The target was an M67 family peptidase from a Thorarchaeota archaeon, possibly a single domain of it.

Target sequence: MDVEEIVLTQNQIDALLAHAESWYPKECVALLFGHSATRRAIVSRMALMDNLAAARTTFAVKPEEQYRLLVEAEKRGDTMIGVFHSHPAPVRPSEKDLENMRLNPVVWIVASKSSGNWEYGSFILAQDDETNQIRTSIR

Starting nanobody binder (both chains numbered sequentially, not by an antibody scheme): QVQLVESGGGLVQAGGSLRLSCAASGIDEDDLKMAWYRQDPGKQRALVARIFRRGSTAYDDSVKGRFTISRDNAKNTVHLQMNSLKPEDTAVYYCNAQPQFDAGPYWGQGTQVTVSS

This is the structural model for those sequences.
């Protein structure tokens, strides 16, 4: 995916951070659906996922639920354009995240709670497997 | 439109019990992630208890063993059973609901719980 920004509403950001808080200190996951145009990824719908992993430093989602959501998105003309995920500092993809980004080359929004406050950033894989931070815009 | 309607608050003596209820309407999803928060004057709302979509629960340490959150199946209604109440449990209690899809979180108007000595 070749985009320079991901666009969400304030309500979507608030929901993602509330989701992260509800799972804290465990990791959380949400799937982001929409479309991309003119190097912008536009989020139209989100699915807040349950984390099935037992460990605090990993996450897992039910494959059947993920597949169902992908099929439903295609019926609406949408695709999965991003993944939201929280973990302990820092606010950037982990080594494990990089492996998942290679398999799902979409926008990755990473959130971390530092000093009692949530911070987040959005990332894509570049051609040389380096992560590039992109803009997170509010519409 | 989404509504969270809270009930069951009031005045009770220490050692007593209350049962708070929160009914969510206007959300076309079952098994919502729902929670009770409390707010003390001049402070941010703090989690008291949460029930997740799959039924697991989480509690603040100060209420474990005394409070129980439960869900009424297929009605998007949650209850908070508050036993062995203490004066420090006095607060405004808010219901919170977060649907799975692109909406929320939603908040109720709050219900006062007052525990006298």
């Amino acid at each position: 995916m070749d985009v320079e920004e991901i666009v969400l509403t304030q309500n979507q950001i608030d929901a993602l951070l509330a989701h992260a808080e509800s799972w804290y200190p465990k990791e959380c996951v949400a799937l982001l659906f929409g479309h991309s145009a003119t190097r912008r990824a536009i989020v139209s719908r989100m699915a807040l996922m349950d984390n099935l992993a037992a460990a605090r430093t990993t996450f897992a989602v039910k494959p059947e639920e993920q597949y169902r959501l992908l099929v439903e998105a295609e019926k609406r003309g949408d695709t999965m354009i991003g993944v939201f995920h929280s973990h302990p500092a820092p606010v950037r993809p982990s080594e494990k995240d990089l492996e998942n980004m290679r398999l799902n080359p979409v926008v990755w929004i990473v959130a971390s709670k530092s000093s009692g406050n949530w911070e987040y950033g959005s990332f894509i894989l570049a051609q040389d497997d380096e992560t590039n931070q992109i803009r997170t815009s509010i519409r | 439109q989404v509504q969270l309607v809270e009930s069951g608050g009031g005045l009770v003596q220490a050692g007593g019990s209350l049962r708070l209820s929160c009914a969510a309407s206007g959300i076309d999803e079952d098994d919502l992630k729902m929670a009770w928060y409390r707010q003390d004057p001049g402070k941010q709302r703090a989690l008291v208890a949460r029930i997740f979509r799959r039924g697991s629960t989480a509690y603040d340490d100060s209420v474990k063993g005394r409070f129980t959150i439960s869900r009424d199946n297929a009605k998007n209604t949650v209850h908070l059973q508050m036993n062995s109440l203490k004066p420090e449990d006095t607060a405004v209690y808010y219901c919170n609901a977060q649907p799975q899809f692109d909406a929320g979180p939603y908040w109720g108007q709050g219900t006062q719980v007052t525990v006298s000595s």

All structures, and all effects on binding, were computed rather than measured.

## Variant 1: Phe52→Ser

The binder substitution Phe52→Ser, in CDR2, was predicted to diminish binding greatly relative to the starting design, which remained the incumbent. The phenylalanine ring had rested against Ser22 and Trp23 on a target helix. Serine is small and polar, and probably could not replace that broad nonpolar surface. The variant could not be placed reliably on the target, so its contacts were unknown.

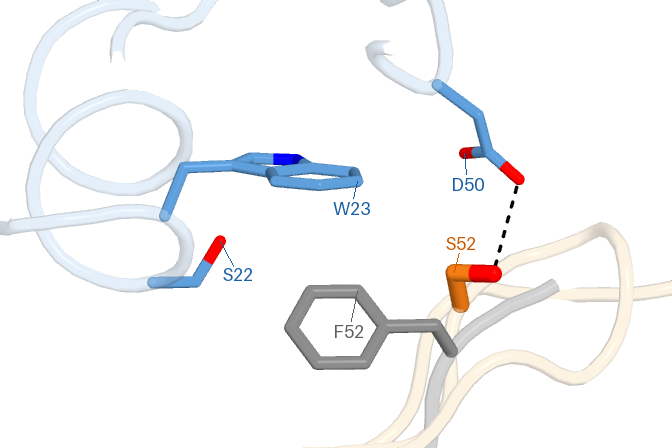
Phe52→Ser near target Ser22, Trp23 and Asp50, with the old side chain gray, the new one orange and target residues blue. In every panel, a dashed line is a polar contact in that particular model; the discussion ignores those that don't recur across predictions.

## Variant 2: Asp102→Asn

Asp102→Asn, in CDR3, led to a large predicted fall in binding and was discarded. The aspartate had lain against Arg45 on a target strand, while the asparagine variant had no dependable binding pose. Asparagine keeps the shape but removes the negative charge, so attraction to the arginine may have mattered, although no salt bridge had been modelled.

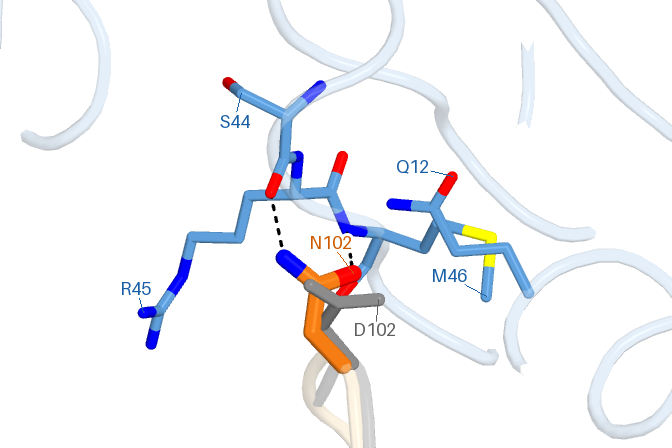
Asp102→Asn with target Gln12, Ser44, Arg45 and Met46.

## Variant 3: Gln100→Ile

With Gln100→Ile in CDR3, predicted binding dropped steeply, and the incumbent stood. The glutamine had packed against target Ala47 and Leu48 and formed a main-chain hydrogen bond with Leu48. Its side chain had also hydrogen-bonded to the Leu48 backbone and to target Glu65. Isoleucine has no polar group to serve those partners, a likely reason why no convincing complex emerged.

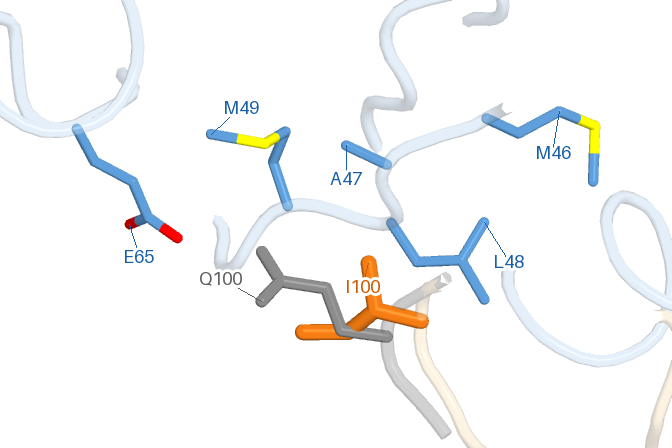
Gln100→Ile, laid onto the incumbent's pose, with target Met46, Ala47, Leu48, Met49 and Glu65.

## Variant 4: Phe101→Val

Phe101→Val, also in CDR3, was predicted to diminish binding and was not kept. Phenylalanine had spanned target Arg45, Ala47 and Leu69, whereas valine reached only Ala47. Binder Lys33 also stopped packing against target Ser22, and binder Gln100 lost its side-chain hydrogen bond to the target's Leu48 backbone. The large ring apparently both covered this patch and steadied other contacts.

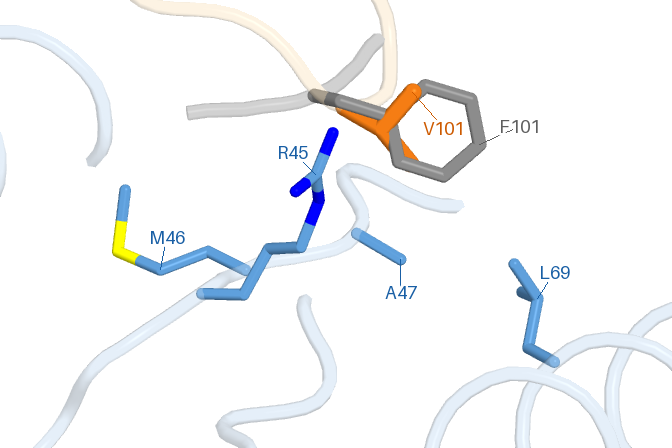
Phe101→Val with target Arg45, Met46, Ala47 and Leu69.

## Variant 5: Arg50→Asn

Predicted binding was sharply diminished by Arg50→Asn in CDR2, and the incumbent was retained. The arginine had leaned against target Ser22. Asparagine is shorter and uncharged and may not have reached the helix, but the variant's placement was too uncertain to confirm this. That modest contact alone did not explain so large an effect.

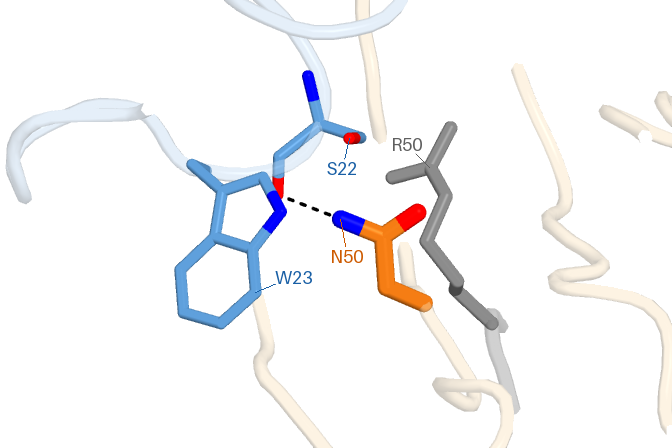
Arg50→Asn with target Ser22 and Trp23.

## Variant 6: Gln100→Leu

Gln100→Leu was predicted to diminish binding severely and was rejected. No trustworthy pose was found. Leucine is near glutamine in size and, unlike isoleucine, does not branch next to the backbone. The similar result therefore pointed away from branching and toward the missing amide, which had bonded to target Glu65 and the Leu48 backbone.

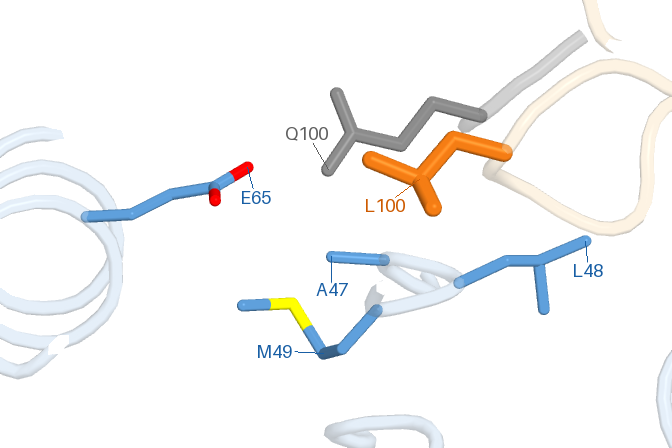
Gln100→Leu, laid onto the incumbent's pose, with target Ala47, Leu48, Met49 and Glu65.

## Variant 7: Ser56→Asp

Ser56→Asp, in CDR2, was predicted to boost binding, and this variant became the incumbent. Neither residue made lasting contact with the target, so the contacts did not explain the gain. A negative charge near the binder's Arg50, Arg53 and Arg54 might have steadied the loop, but this was conjecture.

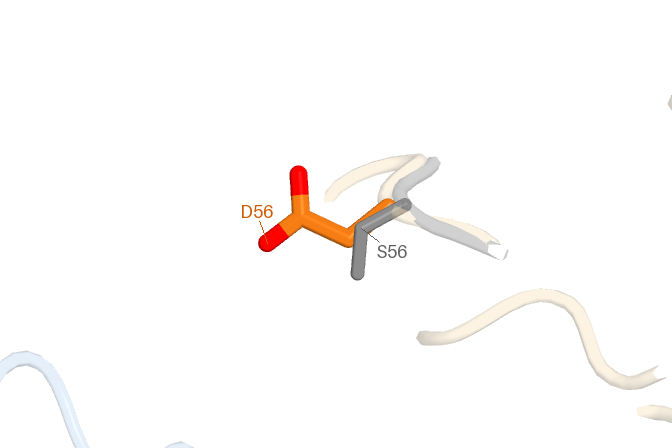
Ser56→Asp, with no target residue close enough to be drawn.

## Variant 8: Ala103→Gly

Adding Ala103→Gly in CDR3 boosted predicted binding, and the new incumbent carried both Asp56 and Gly103. Alanine and glycine alike only grazed Ala15 on the target helix, so no new contact accounted for the change. Glycine permits backbone angles that are unfavorable for alanine and may have let the loop settle more comfortably.

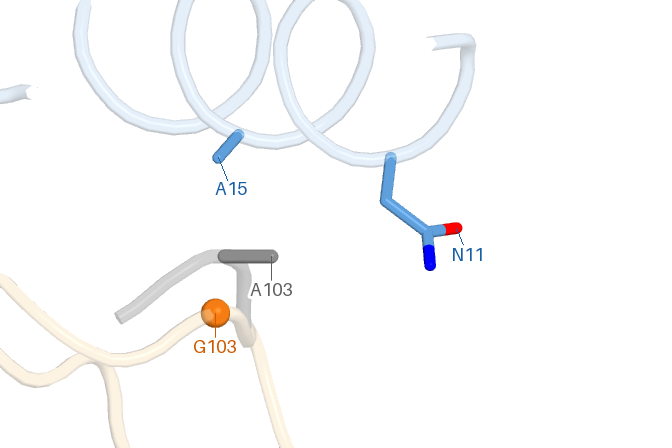
Ala103→Gly with target Asn11 and Ala15.

## Variant 9: Gln100→Leu

Gln100→Leu, now made alongside Asp56 and Gly103, was predicted to diminish binding greatly and was dropped. In the incumbent, the glutamine still packed against target Ala47 and Leu48 and hydrogen-bonded to Leu48 and Glu65. With leucine, the binder again lacked a credible position on the target. The retained substitutions evidently did not compensate for losing the polar side chain.

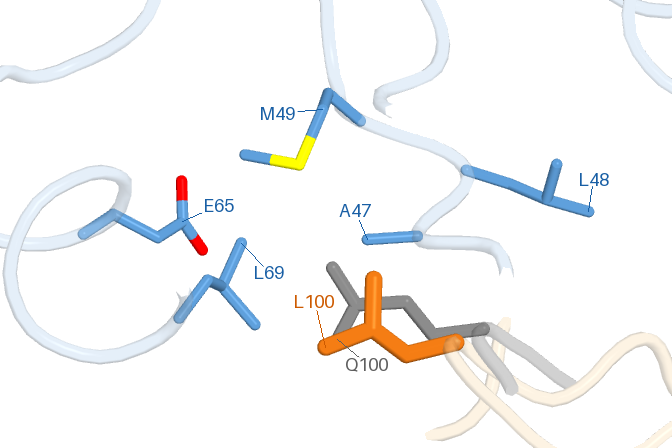
Gln100→Leu with target Ala47, Leu48, Met49, Glu65 and Leu69.

## Variant 10: Arg54→Ser

Arg54→Ser, in CDR2, left predicted binding essentially unchanged and did not displace the incumbent. The arginine had packed against Asp50 and Leu52 in a target loop, but had also sat near the positive charge of target Lys62. Serine merely brushed Asp50. Lost packing and relieved repulsion may have cancelled, or neither may have mattered much.

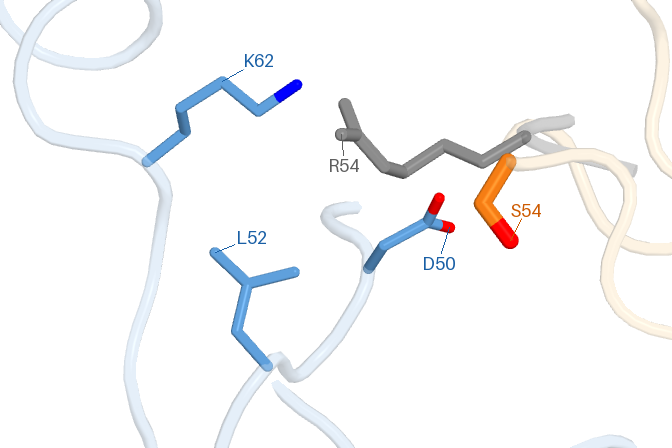
Arg54→Ser with target Asp50, Leu52 and Lys62.

## Variant 11: Lys33→Leu

A large predicted decrease in binding followed Lys33→Leu in CDR1, and the substitution was discarded. Lysine had hydrogen-bonded to target His19 and Ser22 and packed against Ser22. Leucine, which has no side-chain donor, made only glancing contact with target Trp23 and Asp50.

CDR2 was repositioned as well. Binder Phe52 left target Ser22 and gained contact with Asp50. Binder Arg53 gave up its salt bridge with target Glu65 while gaining hydrogen bonds to the Leu48 backbone and, through its own backbone, to Asp50. Binder Arg54 no longer packed against Asp50. The lysine thus seemed to hold the binder in register with the helix.

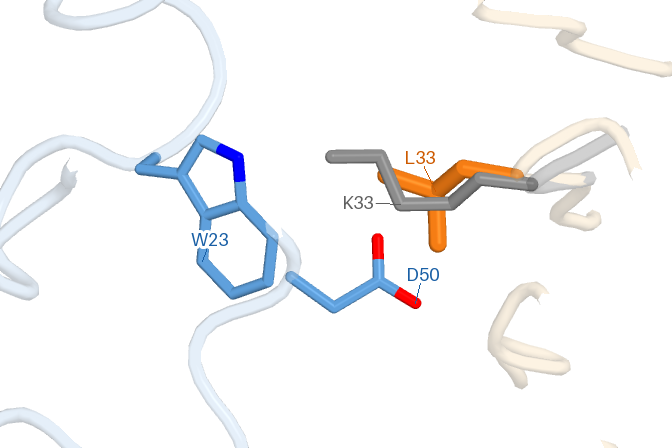
Lys33→Leu, with the incumbent laid onto the variant's pose, near target Trp23 and Asp50.

## Variant 12: Pro105→Leu

Pro105→Leu, in CDR3, diminished predicted binding, leaving the incumbent in place. Both residues packed against Ala18 on the target helix, so the contacts offered no explanation. Proline restricts the backbone, and its removal may have loosened the loop.

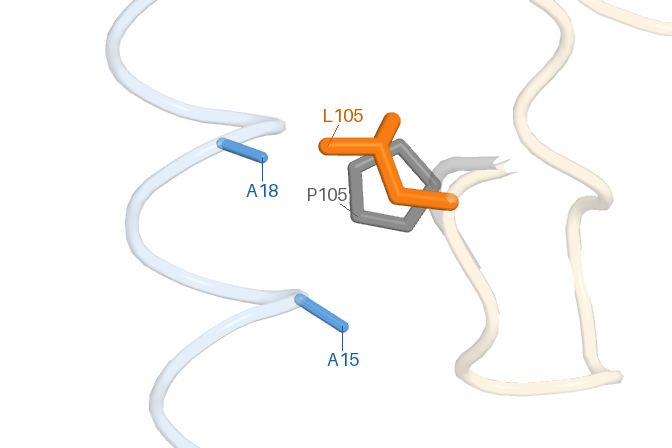
Pro105→Leu with target Ala15 and Ala18.

## Variant 13: Phe101→Glu

Phe101→Glu was predicted to diminish binding greatly and was not adopted. Packing against target Arg45, Ala47 and Leu69 disappeared. The glutamate instead formed a salt bridge with target Arg68, close to the like charge of target Glu72. As with valine, binder Lys33 lost its packing against Ser22, and the binder's Gln100 side chain lost its bond to the Leu48 backbone. An ion pair beside a repelling charge appeared to be a poor exchange for hydrophobic coverage.

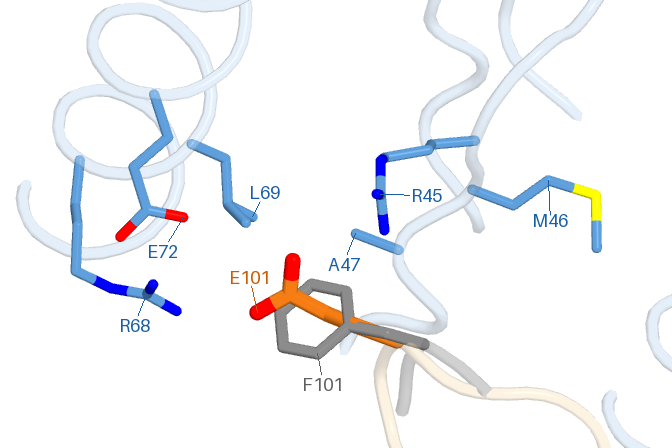
Phe101→Glu with target Arg45, Met46, Ala47, Arg68, Leu69 and Glu72.

## Variant 14: Phe52→Ser

In the Asp56 and Gly103 background, Phe52→Ser sharply diminished predicted binding, and the incumbent was kept. This time the contacts could be read. Serine still touched target Trp23 and hydrogen-bonded to target Asp50, but lacked the ring's contact with Ser22. Binder Leu47 came to rest against Ser22, binder Arg50 bonded to the Ser22 backbone and packed against Trp23, and binder Arg53 lost its packing against Asp50. Neighboring residues seemed to close in around the vacated space without making up for the ring.

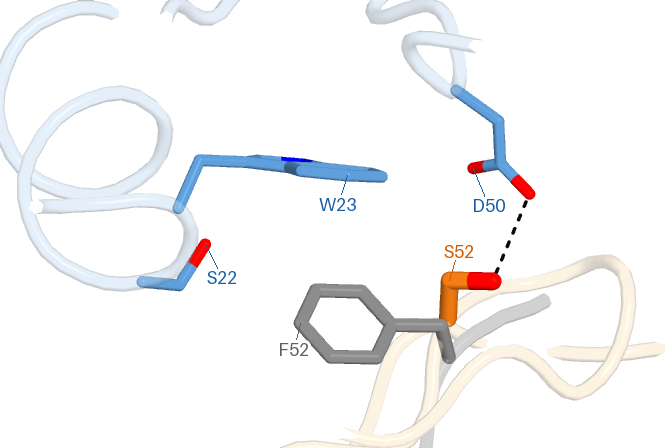
Phe52→Ser with target Ser22, Trp23 and Asp50.

## Variant 15: Gln100→Gly

For Gln100→Gly, the prediction was greatly diminished binding, and the incumbent stood. The variant had no well-defined pose. Glycine removed both the side-chain packing against target Ala47 and Leu48 and the amide's hydrogen bonds. Together with isoleucine and leucine, it suggested that neither nonpolar bulk nor a main-chain bond to Leu48 sufficed without the amide.

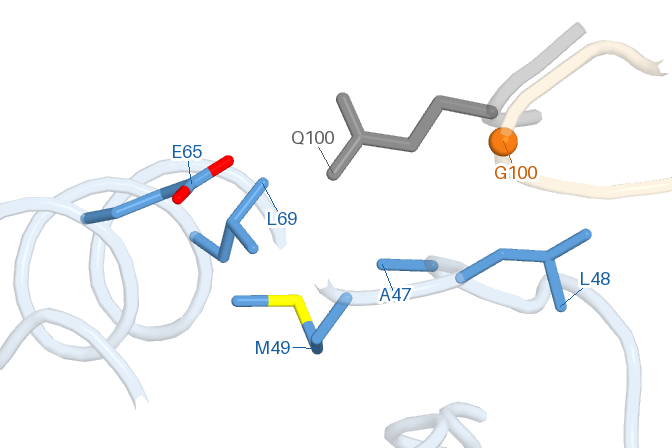
Gln100→Gly, laid onto the incumbent's pose, with target Ala47, Leu48, Met49, Glu65 and Leu69.

## Variant 16: Arg53→Thr

Arg53→Thr, in CDR2, was predicted to diminish binding severely and was rejected. The arginine had packed against target Asp50 and formed salt bridges with Asp50 and Glu65, linking a target loop to a helix. Threonine has neither the reach nor the charge to do this, which probably explained why the variant could not be positioned with any certainty.

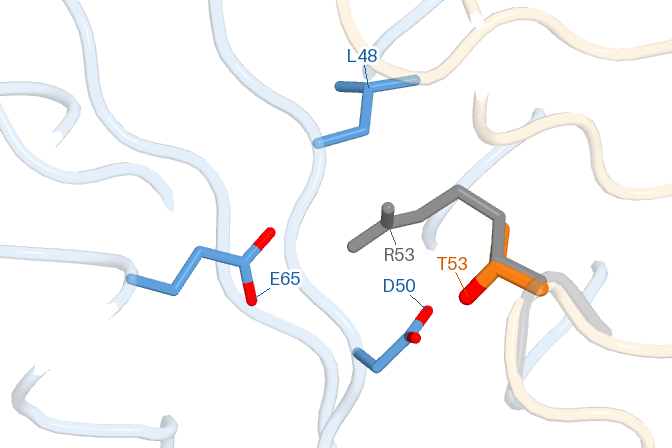
Arg53→Thr, laid onto the incumbent's pose, with target Leu48, Asp50 and Glu65.

## Variant 17: Gln98→Glu

Gln98→Glu, in CDR3, diminished predicted binding and was not carried forward. In the incumbent, the glutamine hydrogen-bonded to the backbone of target Ala15 and packed against target Leu48. Glutamate made neither contact and lay against target Ala18 instead. The two side chains are nearly the same shape, but a carboxylate cannot donate a hydrogen bond to a backbone carbonyl, and that was the likely cause.

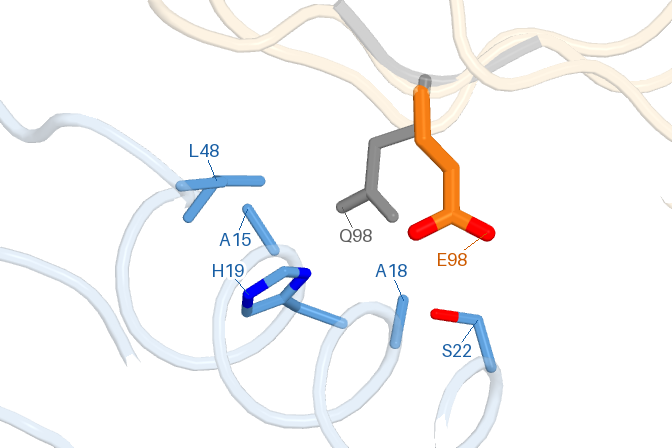
Gln98→Glu with target Ala15, Ala18, His19, Ser22 and Leu48.

## Final design and the target's preferences

The best design overall was variant 8, carrying Ser56→Asp and Ala103→Gly. Together these were predicted to boost binding greatly over the start, although the interface was modelled with only moderate confidence.

Final sequence: QVQLVESGGGLVQAGGSLRLSCAASGIDEDDLKMAWYRQDPGKQRALVARIFRRGDTAYDDSVKGRFTISRDNAKNTVHLQMNSLKPEDTAVYYCNAQPQFDGGPYWGQGTQVTVSS

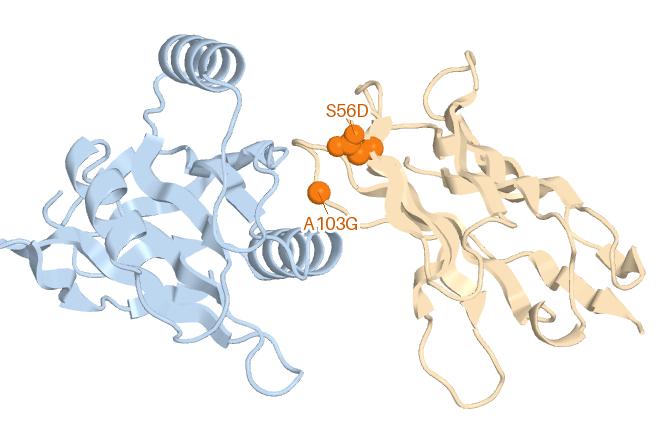
The final complex, with the target pale blue, the binder pale orange and the side chains that differ from the start shown as orange spheres.

Along the target helix bearing His19, Ser22 and Trp23, the predictions favored a long hydrogen-bond donor at binder position 33, an aromatic ring at 52 and arginine at 50. The target's acidic Asp50 and Glu65 called for a long, positive side chain at binder position 53. In CDR3, glutamine was preferred at 98, for the target's Ala15 backbone, and at 100, for its Leu48 backbone and Glu65. Position 101 needed a large hydrophobic side chain to cover target Arg45, Ala47 and Leu69.

Aspartate at binder positions 56 and 102, glycine at 103 and proline at 105 were also favored for less clear reasons; Asp102 no longer made steady contact with target Arg45 in the final model. Position 54 tolerated serine. The predictions argued against replacing hydrogen-bonding side chains with nonpolar ones, shrinking the aromatic residues, trading the arginines at 50 and 53 for short neutral residues, and placing a negative charge at 98 or 101.